The target is tRNA (guanosine(18)-2'-O)-methyltransferase from Escherichia coli.

Target sequence: MNPTRYARICEMLARRQPDLTVCMEQVHKPHNVSAIIRTADAVGVHEVHAVWPGSRMRTMASAAAGSNSWVQVKTHRTIGDAVAHLKGQGMQILATHLSDNAVDFREIDYTRPTCILMGQEKTGITQEALALADQDIIIPMIGMVQSLNVSVASALILYEAQRQRQNAGMYLRENSMLPEAEQQRLLFEGGYPVLAKVAKRKGLPYPHVNQQGEIEADADWWATMQAAG

Starting binder: SNFSSSNFTEADLMRLFPVINRVVQEYKRRGVEDMEAELARYVAGYSEEARETAKDEGRYYIRQVEAQ

Folding the sequences together gives this model.
């Protein structure tokens, strides 16, 4: 790949925050999902999580994956599965929900591993999800509105996390926090997006991208890539 | 989102491979300098991904010939 593009992708990889994420419980309007994922990319989130009804799962997952190539979308069958996975990664689970135990979203330490749980546009976060959350958070509102659009709320919380992480020097790392396999996947997909589409469709492994941004693939790989169908 | 830097398509990729193969056959006959100049001429109007793909595949075949 072009050296300037290689350097730009490497800088992005070094700035990724794999311990900061969003879990979307039944956020179903495409523009809200797209806006949340776009904001997640902007603050360096590597992967977002989603729980959609089984009848919508394939359609929503496909649309979400197509909205931003730099952010992974991981789907879960239930909110219980999603929260178990995220807690297994050491994440604190924050629910955007008004309750007696809710704190101002700005009082949270976002330098810790953190998942921001977002609920359905009309009905909010389910009781199951609230029972699994570690802390309720609120965005204080001093006007007449009682709530914000889900994508607006997520952006405010993500940018408070970004502010704290920037002040803590967490965007100044020399080395990526991502596993090498994830770095290589993003280098190949980001540098050679059409080859990556074809490789995925044909079941080819992604080749190694060297320090010059060049593909290291063998004759069998290129022959399969070139083959019709 | 579509963060692709070009409008390069899979169909364009499939049209690129015959060009690379022809240049590789001429490399086997004439040498590296001729192959690189020939390849650059044929892919000059292509996207950045196409040009970089041609370079990477072309370098693979050059290294195979030189290792023999």
């Amino acid at each position: 790949m072009n050296p300037t593009r290689y350097a730009r992708i490497c800088e992005m990889l070094a700035r990724r925050q794999p311990d900061l994420t969003v879990c979307m419980e039944q956020v179903h309007k495409p523009h809200n999902v797209s806006a949340i994922i776009r904001t997640a990319d902007a603050v360096g989130v590597h992967e977002v999580h989603a729980v959609w009804p089984g009848s919508r799962m394939r359609t929503m997952a496909s649309a979400a994956a197509g909205s931003n190539s730099w952010v992974q979308v991981k789907t879960h069958r239930t909110i219980g599965d999603a929260v178990a996975h995220l807690k297994g990664q050491g994440m604190q689970i924050l629910a955007t929900h008004l309750s007696d135990n809710a704190v101002d979203f700005r009082e949270i330490d976002y330098t810790r591993p953190t998942c921001i749980l977002m609920g359905q546009e009309k009905t909010g976060i389910t009781q199951e999800a609230l029972a699994l959350a570690d802390q309720d958070i609120i965005i204080p509102m001093i006007g007449m509105v009682q709530s914000l659009n889900v994508s607006v709320a997520s952006a405010l919380i993500l940018y408070e996390a970004q502010r704290q992480r920037q002040n803590a020097g967490m965007y100044l790392r020399e080395n990526s926090m991502l596993p090498e396999a994830e770095q290589q996947r993003l280098l190949f997909e980001g540098g050679y997006p059409v080859l990556a589409k074809v490789a995925k469709r044909k079941g080819l492994p992604y080749p190694h991208v060297n320090q010059q941004g060049e593909i290291e693939a063998d004759a069998d790989w290129w022959a399969t890539m070139q083959a019709a169908g | 989102s579509n963060f692709s830097s070009s409008n390069f398509t899979e169909a364009d990729l499939m049209r690129l491979f015959p060009v690379i193969n022809r240049v590789v056959q001429e490399y086997k006959r004439r040498g590296v300098e001729d192959m690189e100049a020939e390849l650059a001429r044929y892919v000059a109007g292509y996207s950045e991904e196409a040009r970089e793909t041609a370079k990477d595949e072309g370098r693979y075949y050059i290294r195979q010939v030189e290792a023999q």

Every structure and outcome here comes from prediction, and none has been measured.

Q: How does a candidate fare with the binder loop edits S4→D and S47→G, plus E48→D in helix 3?

A: It ranks far lower, so the starting design remains the incumbent. Originally S4 grazes target P193, S47 has no steady partner, and E48 hydrogen-bonds to target N2. The candidate cannot be placed reliably, leaving the cause unclear.

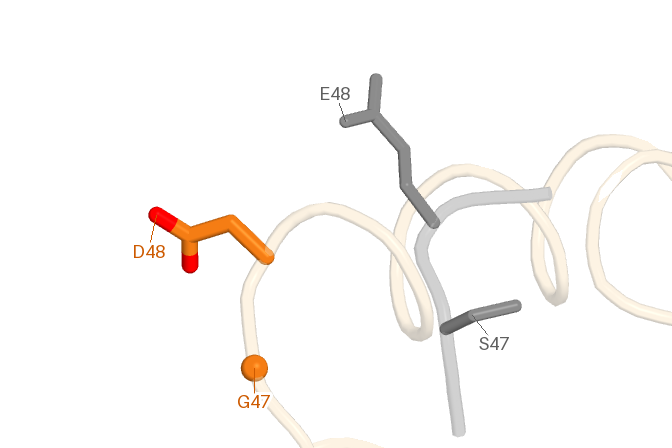
E48→D and S47→G, with the old binder overlaid on the new pose, old side chains gray and new ones orange; target residues, blue elsewhere, are too distant to appear. The close-ups each come from a single predicted structure, whose polar contacts are dashed; some don't hold up in repeat predictions, and the text doesn't count them.

Q: What happens with S1→L at the binder's tip and E10→M in helix 1?

A: The predicted loss is large. S1 hydrogen-bonds to the backbone of target S67, while E10 rests against target V198 and forms a salt bridge with its R201. No dependable pose emerges, but neither hydrophobic replacement could supply those polar bonds.

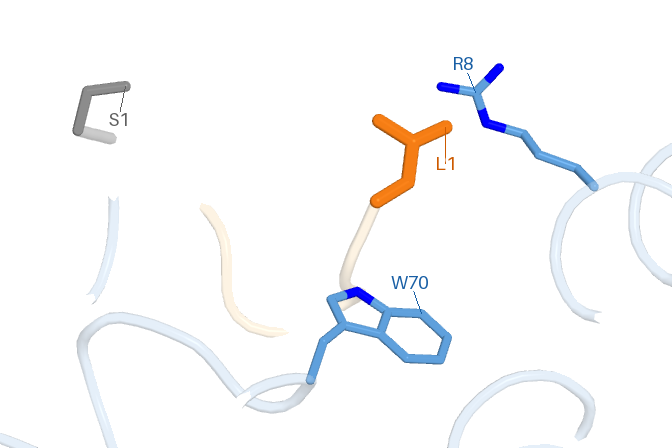
S1→L near target R8 and W70, with the old binder overlaid on the new pose.

Q: What if S47→G and E48→D accompany E57→A in helix 3?

A: The modelled interface improves, and all three edits enter the incumbent. G47 makes no steady contact, and D48 keeps the bond to target N2. A57 still touches target W222 but gives up glutamate's bond to target Q226, against which binder Y61 now packs. A small, uncharged residue may suit this spot beside an aromatic ring. The result also casts suspicion on the earlier S4→D.

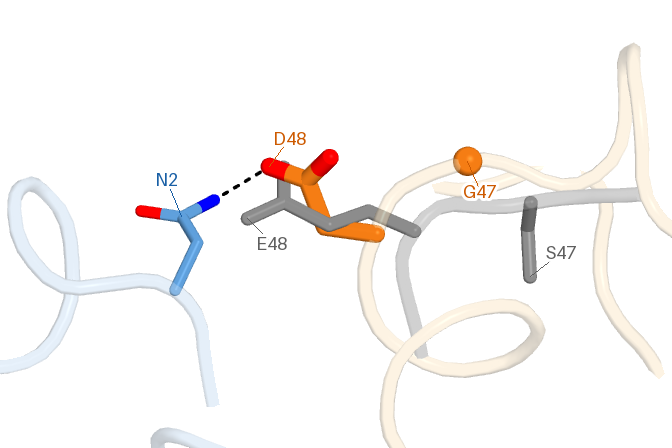
E48→D and S47→G, shown with target N2.

Q: How do F17→L in helix 1 and D48→A and A57→W in helix 3 compare with this incumbent?

A: They are expected to reduce affinity sharply. L17 retains the contacts with target W222, M225 and Q226, but A48 cannot bond to target N2. W57 still meets target W222, while binder E52, T53 and D56 each lose packing. Tryptophan's bulk may disturb the helix's fit, though no edit is isolated.

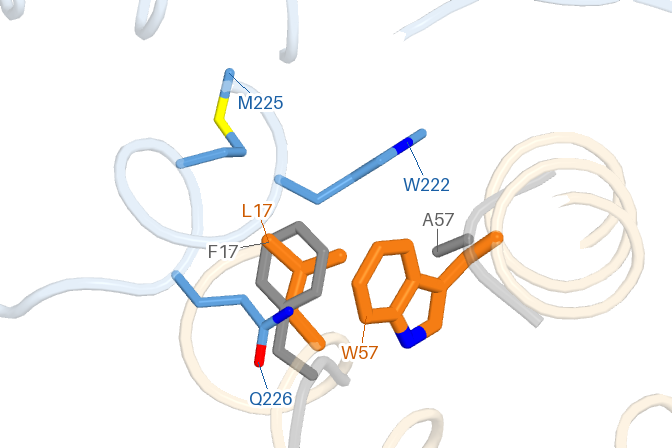
F17→L and A57→W beside target W222, M225 and Q226.

Q: What follows from E10→L and F17→S, both in helix 1?

A: This pair is predicted to be very harmful, and its placement is uncertain. Leucine cannot reproduce the salt bridge to target R201, and serine lacks the ring that lies against target W222, M225 and Q226. Either could matter.

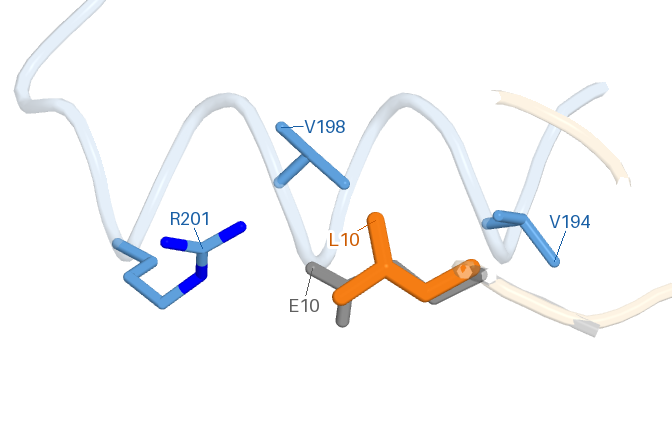
E10→L with target V194, V198 and R201.

Q: And if F17→S is paired with D56→H in helix 3?

A: The rank is about the same, and the incumbent stays. S17 only brushes target Q226. H56 keeps contact with target W222 but loses aspartate's hydrogen bonds to target Y192 and the I215 backbone. The binder shifts, with E10 reaching target K197 and L13 reaching target V198 and M225, which may compensate. F17 is therefore dispensable in this setting.

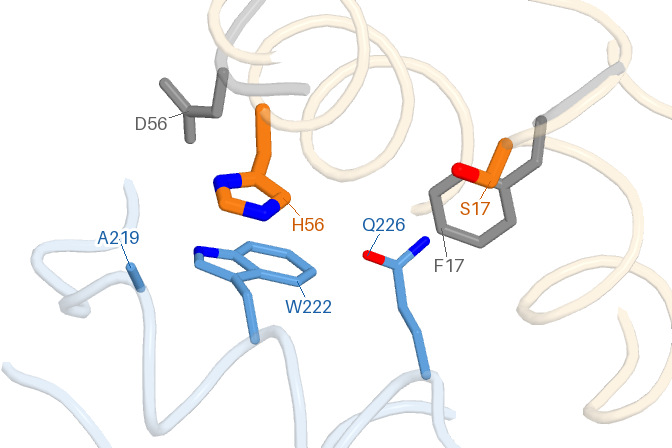
D56→H and F17→S with target A219, W222 and Q226, the old binder overlaid on the new pose.

Q: What is the effect of D48→S and Y60→I in helix 3?

A: They are predicted to be harmless, without displacing the incumbent. S48 loses the hydrogen bond to target N2, while I60 covers target A219 and W222 as tyrosine does. Binder K55 gains a salt bridge to target E214, possibly offsetting lost contacts at binder T53 and D56.

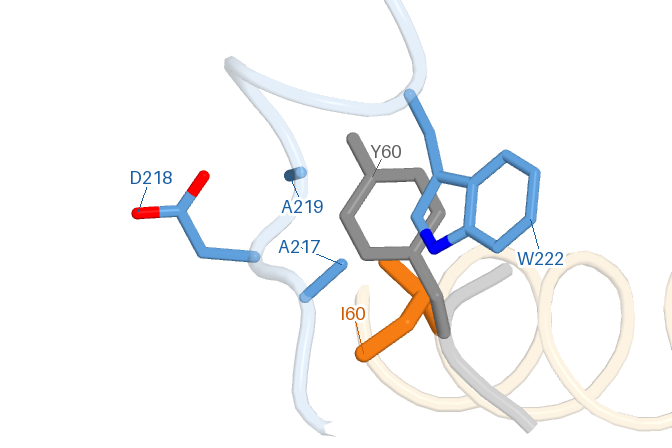
Y60→I among target A217, D218, A219 and W222.

Q: Where does a candidate with F8→Y in the opening loop and R59→H in helix 3 rank?

A: It ranks much lower, with no trustworthy pose. The edits add a hydroxyl to a ring that rests on hydrophobic target V194 and remove the arginine that pairs with target E214. Histidine, shorter and mostly neutral, is probably a poor partner for that acid.

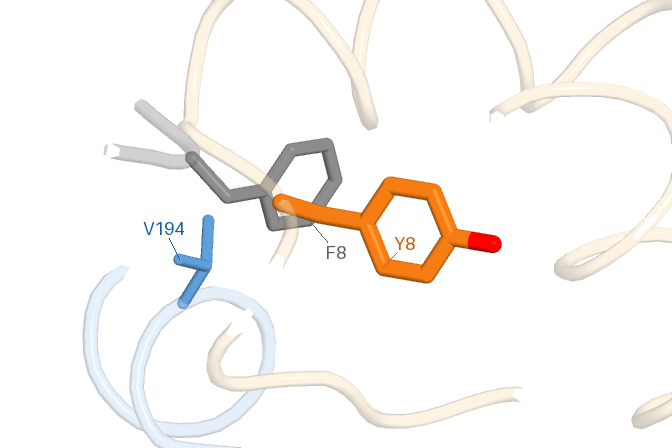
F8→Y beside target V194.

Q: What about F8→E together with E52→L in helix 3?

A: The modelled interface deteriorates badly. E8 lets go of target V194, and binder L13 loses target V194 and L195. L52 still touches target M1 but loses the bond to its backbone and the packing against target Y192. Both a charge beside the hydrophobic patch and the missing polar bond are plausible causes.

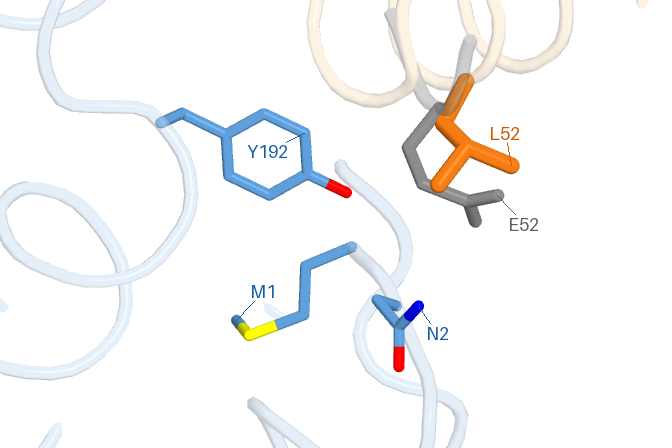
E52→L with target M1, N2 and Y192.

Q: How does the binder respond to D56→Q and Q64→Y in helix 3?

A: Expected affinity hardly changes, and neither edit is kept. Glutamine preserves the hydrogen bonds to target Y192 and the I215 backbone, suggesting that position 56 needs no negative charge. Q64 only skims target A219, and Y64 finds no lasting partner.

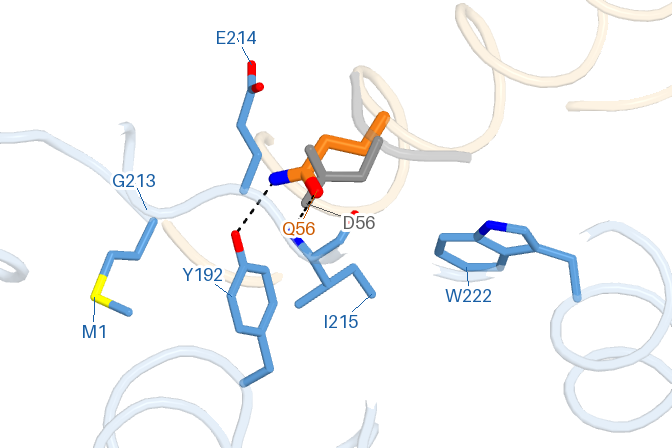
D56→Q amid target Y192, E214, I215 and W222.

Q: What do the neighboring helix 3 edits Y60→L and Y61→H bring?

A: They bring a predicted loss. L60 retains target A219 and W222 and adds target D218, whereas H61 loses tyrosine's hydrogen bond and packing with target Q226. Since isoleucine is tolerated at position 60, losing Y61 is the likelier cause.

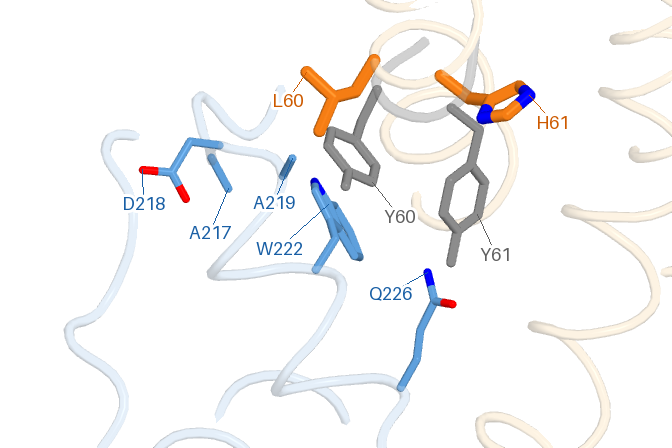
Y60→L and Y61→H near target D218, A219, W222 and Q226.

Q: How does E33→K in a loop fare alongside T53→I and D56→N in helix 3?

A: The combination ranks roughly level, leaving the incumbent in place. Neither residue at position 33 engages the target steadily. I53 adds target W222 to the existing contact with target L195, while N56 keeps its packing but drops aspartate's hydrogen bonds. These changes may cancel out.

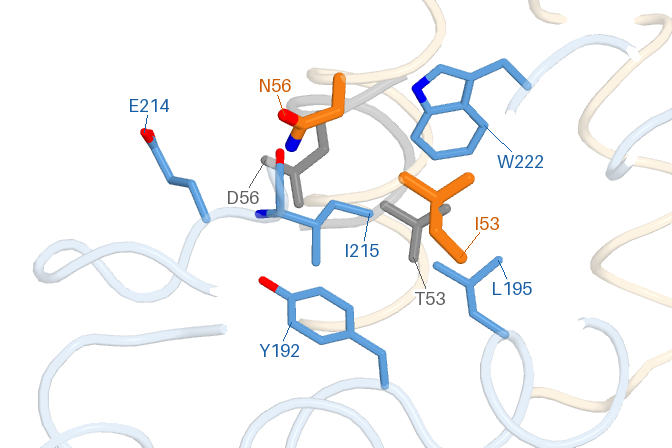
D56→N and T53→I with target Y192, L195, I215 and W222.

Q: What results from E49→W and T53→L, a turn apart in helix 3?

A: The pair is expected to enhance affinity and joins the incumbent. E49 hydrogen-bonds to the backbone of target V194 and L195; tryptophan gives that up and lies against target R5 and P193. L53 keeps target L195 and adds target Y192. A broad aromatic face suits arginine and proline, which may explain the gain.

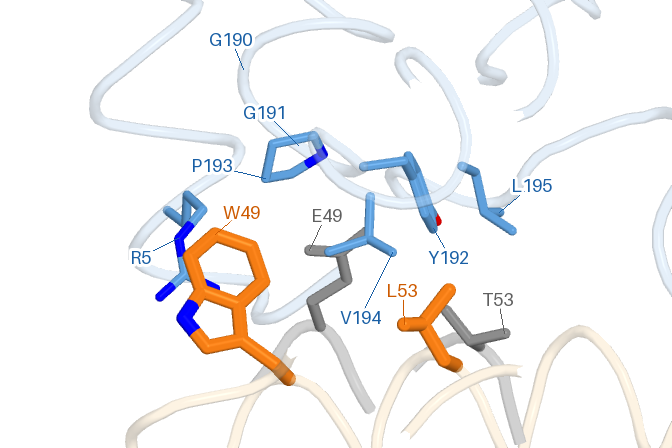
E49→W and T53→L with target R5, Y192, P193, V194 and L195.

Q: With L53 in place, what do the loop edit S4→D and the reversal W49→E do?

A: They produce a large predicted loss. E49 recovers its bonds to the target backbone but loses target R5, and position 4 goes from no steady contact to grazing target P193 and V194. This fits a preference for W49, although D4 has now appeared in two heavy losses and may contribute.

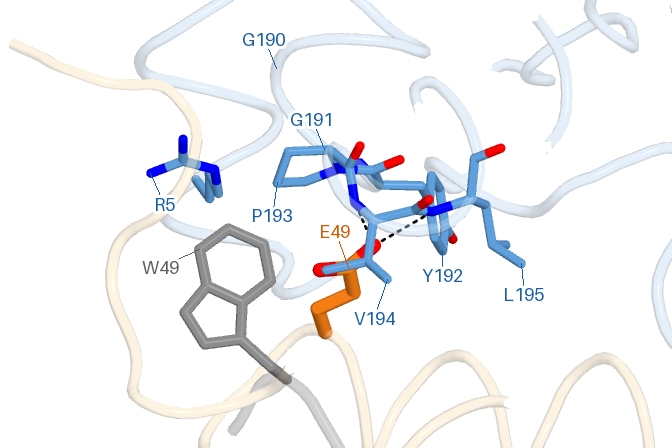
W49→E beside target R5, Y192, P193, V194 and L195.

Q: What if helix 3 takes E52→L, D56→F and Y60→W together?

A: The candidate ranks far below the incumbent. L52 leaves target M1 and N2 for target Y192, F56 loses the hydrogen bond to that tyrosine, and W60 extends to target A223 and Q226. The pose moves, and binder D48 releases target N2. Added hydrophobic bulk apparently cannot replace the original fit.

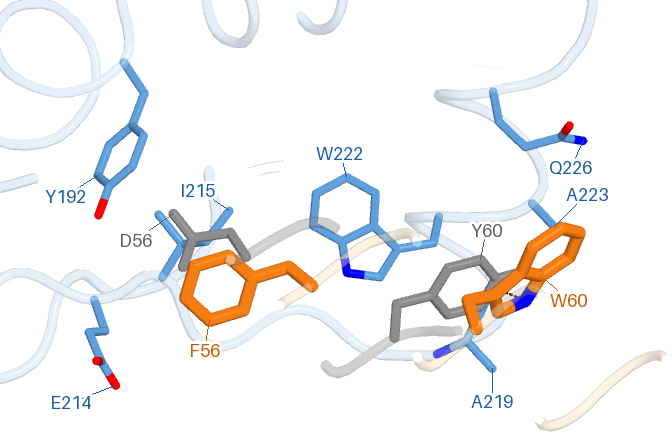
Y60→W and D56→F with target Y192, E214, A219, W222, A223 and Q226.

Q: How do S6→D in the opening loop and L53→T in helix 3 fare?

A: They are predicted to be helpful, and both are carried forward. Position 6 has no steady contact before or after. T53 keeps target L195 but releases target Y192, and binder D56 regains its bond to the backbone of target I215. The smaller threonine may let the helix settle, but the contacts do not establish which edit helps.

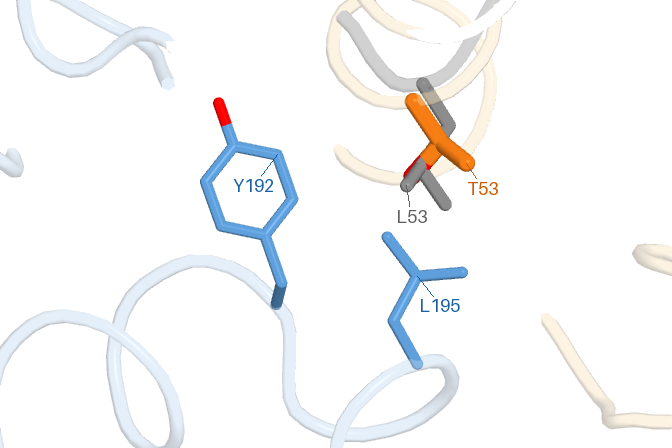
L53→T next to target Y192 and L195.

This last candidate is the best overall and ranks far higher than the start. It carries S6→D, S47→G, E48→D, E49→W and E57→A.

Final binder: SNFSSDNFTEADLMRLFPVINRVVQEYKRRGVEDMEAELARYVAGYGDWARETAKDAGRYYIRQVEAQ

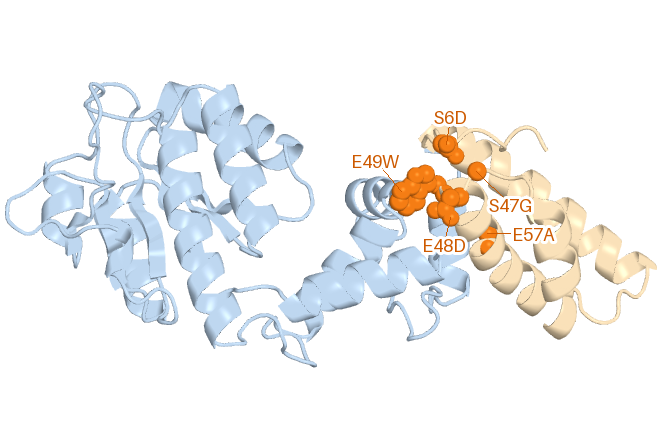
The whole final complex, with the target pale blue, the binder pale orange and side chains that differ from the start as orange spheres.

The predictions favor a binder that covers the target's hydrophobic patches and places polar partners around them, though the grouped edits make each positional preference an inference. Hydrophobic F8 and L13, with the modestly sized T53, cover target V194 and L195. An aromatic W49 lies against target R5 and P193. Around target W222, the favored arrangement is a small A57, a tyrosine or isoleucine at binder position 60, and Y61 reaching target Q226. At the edges, acidic E10 pairs with target R201, basic R59 with target E214, and D48 and E52 bond to the target's N-terminal residues.

Binder positions 17, 48 and 56 allow some latitude: serine at either of the first two, or histidine, glutamine or asparagine at the third, appears in candidates that hold their rank. The predictions disfavor candidates that replace F8, R59 or Y61, make E10 or E52 hydrophobic, put aspartate at position 4, or bring in the bulk of F56, W57 or W60.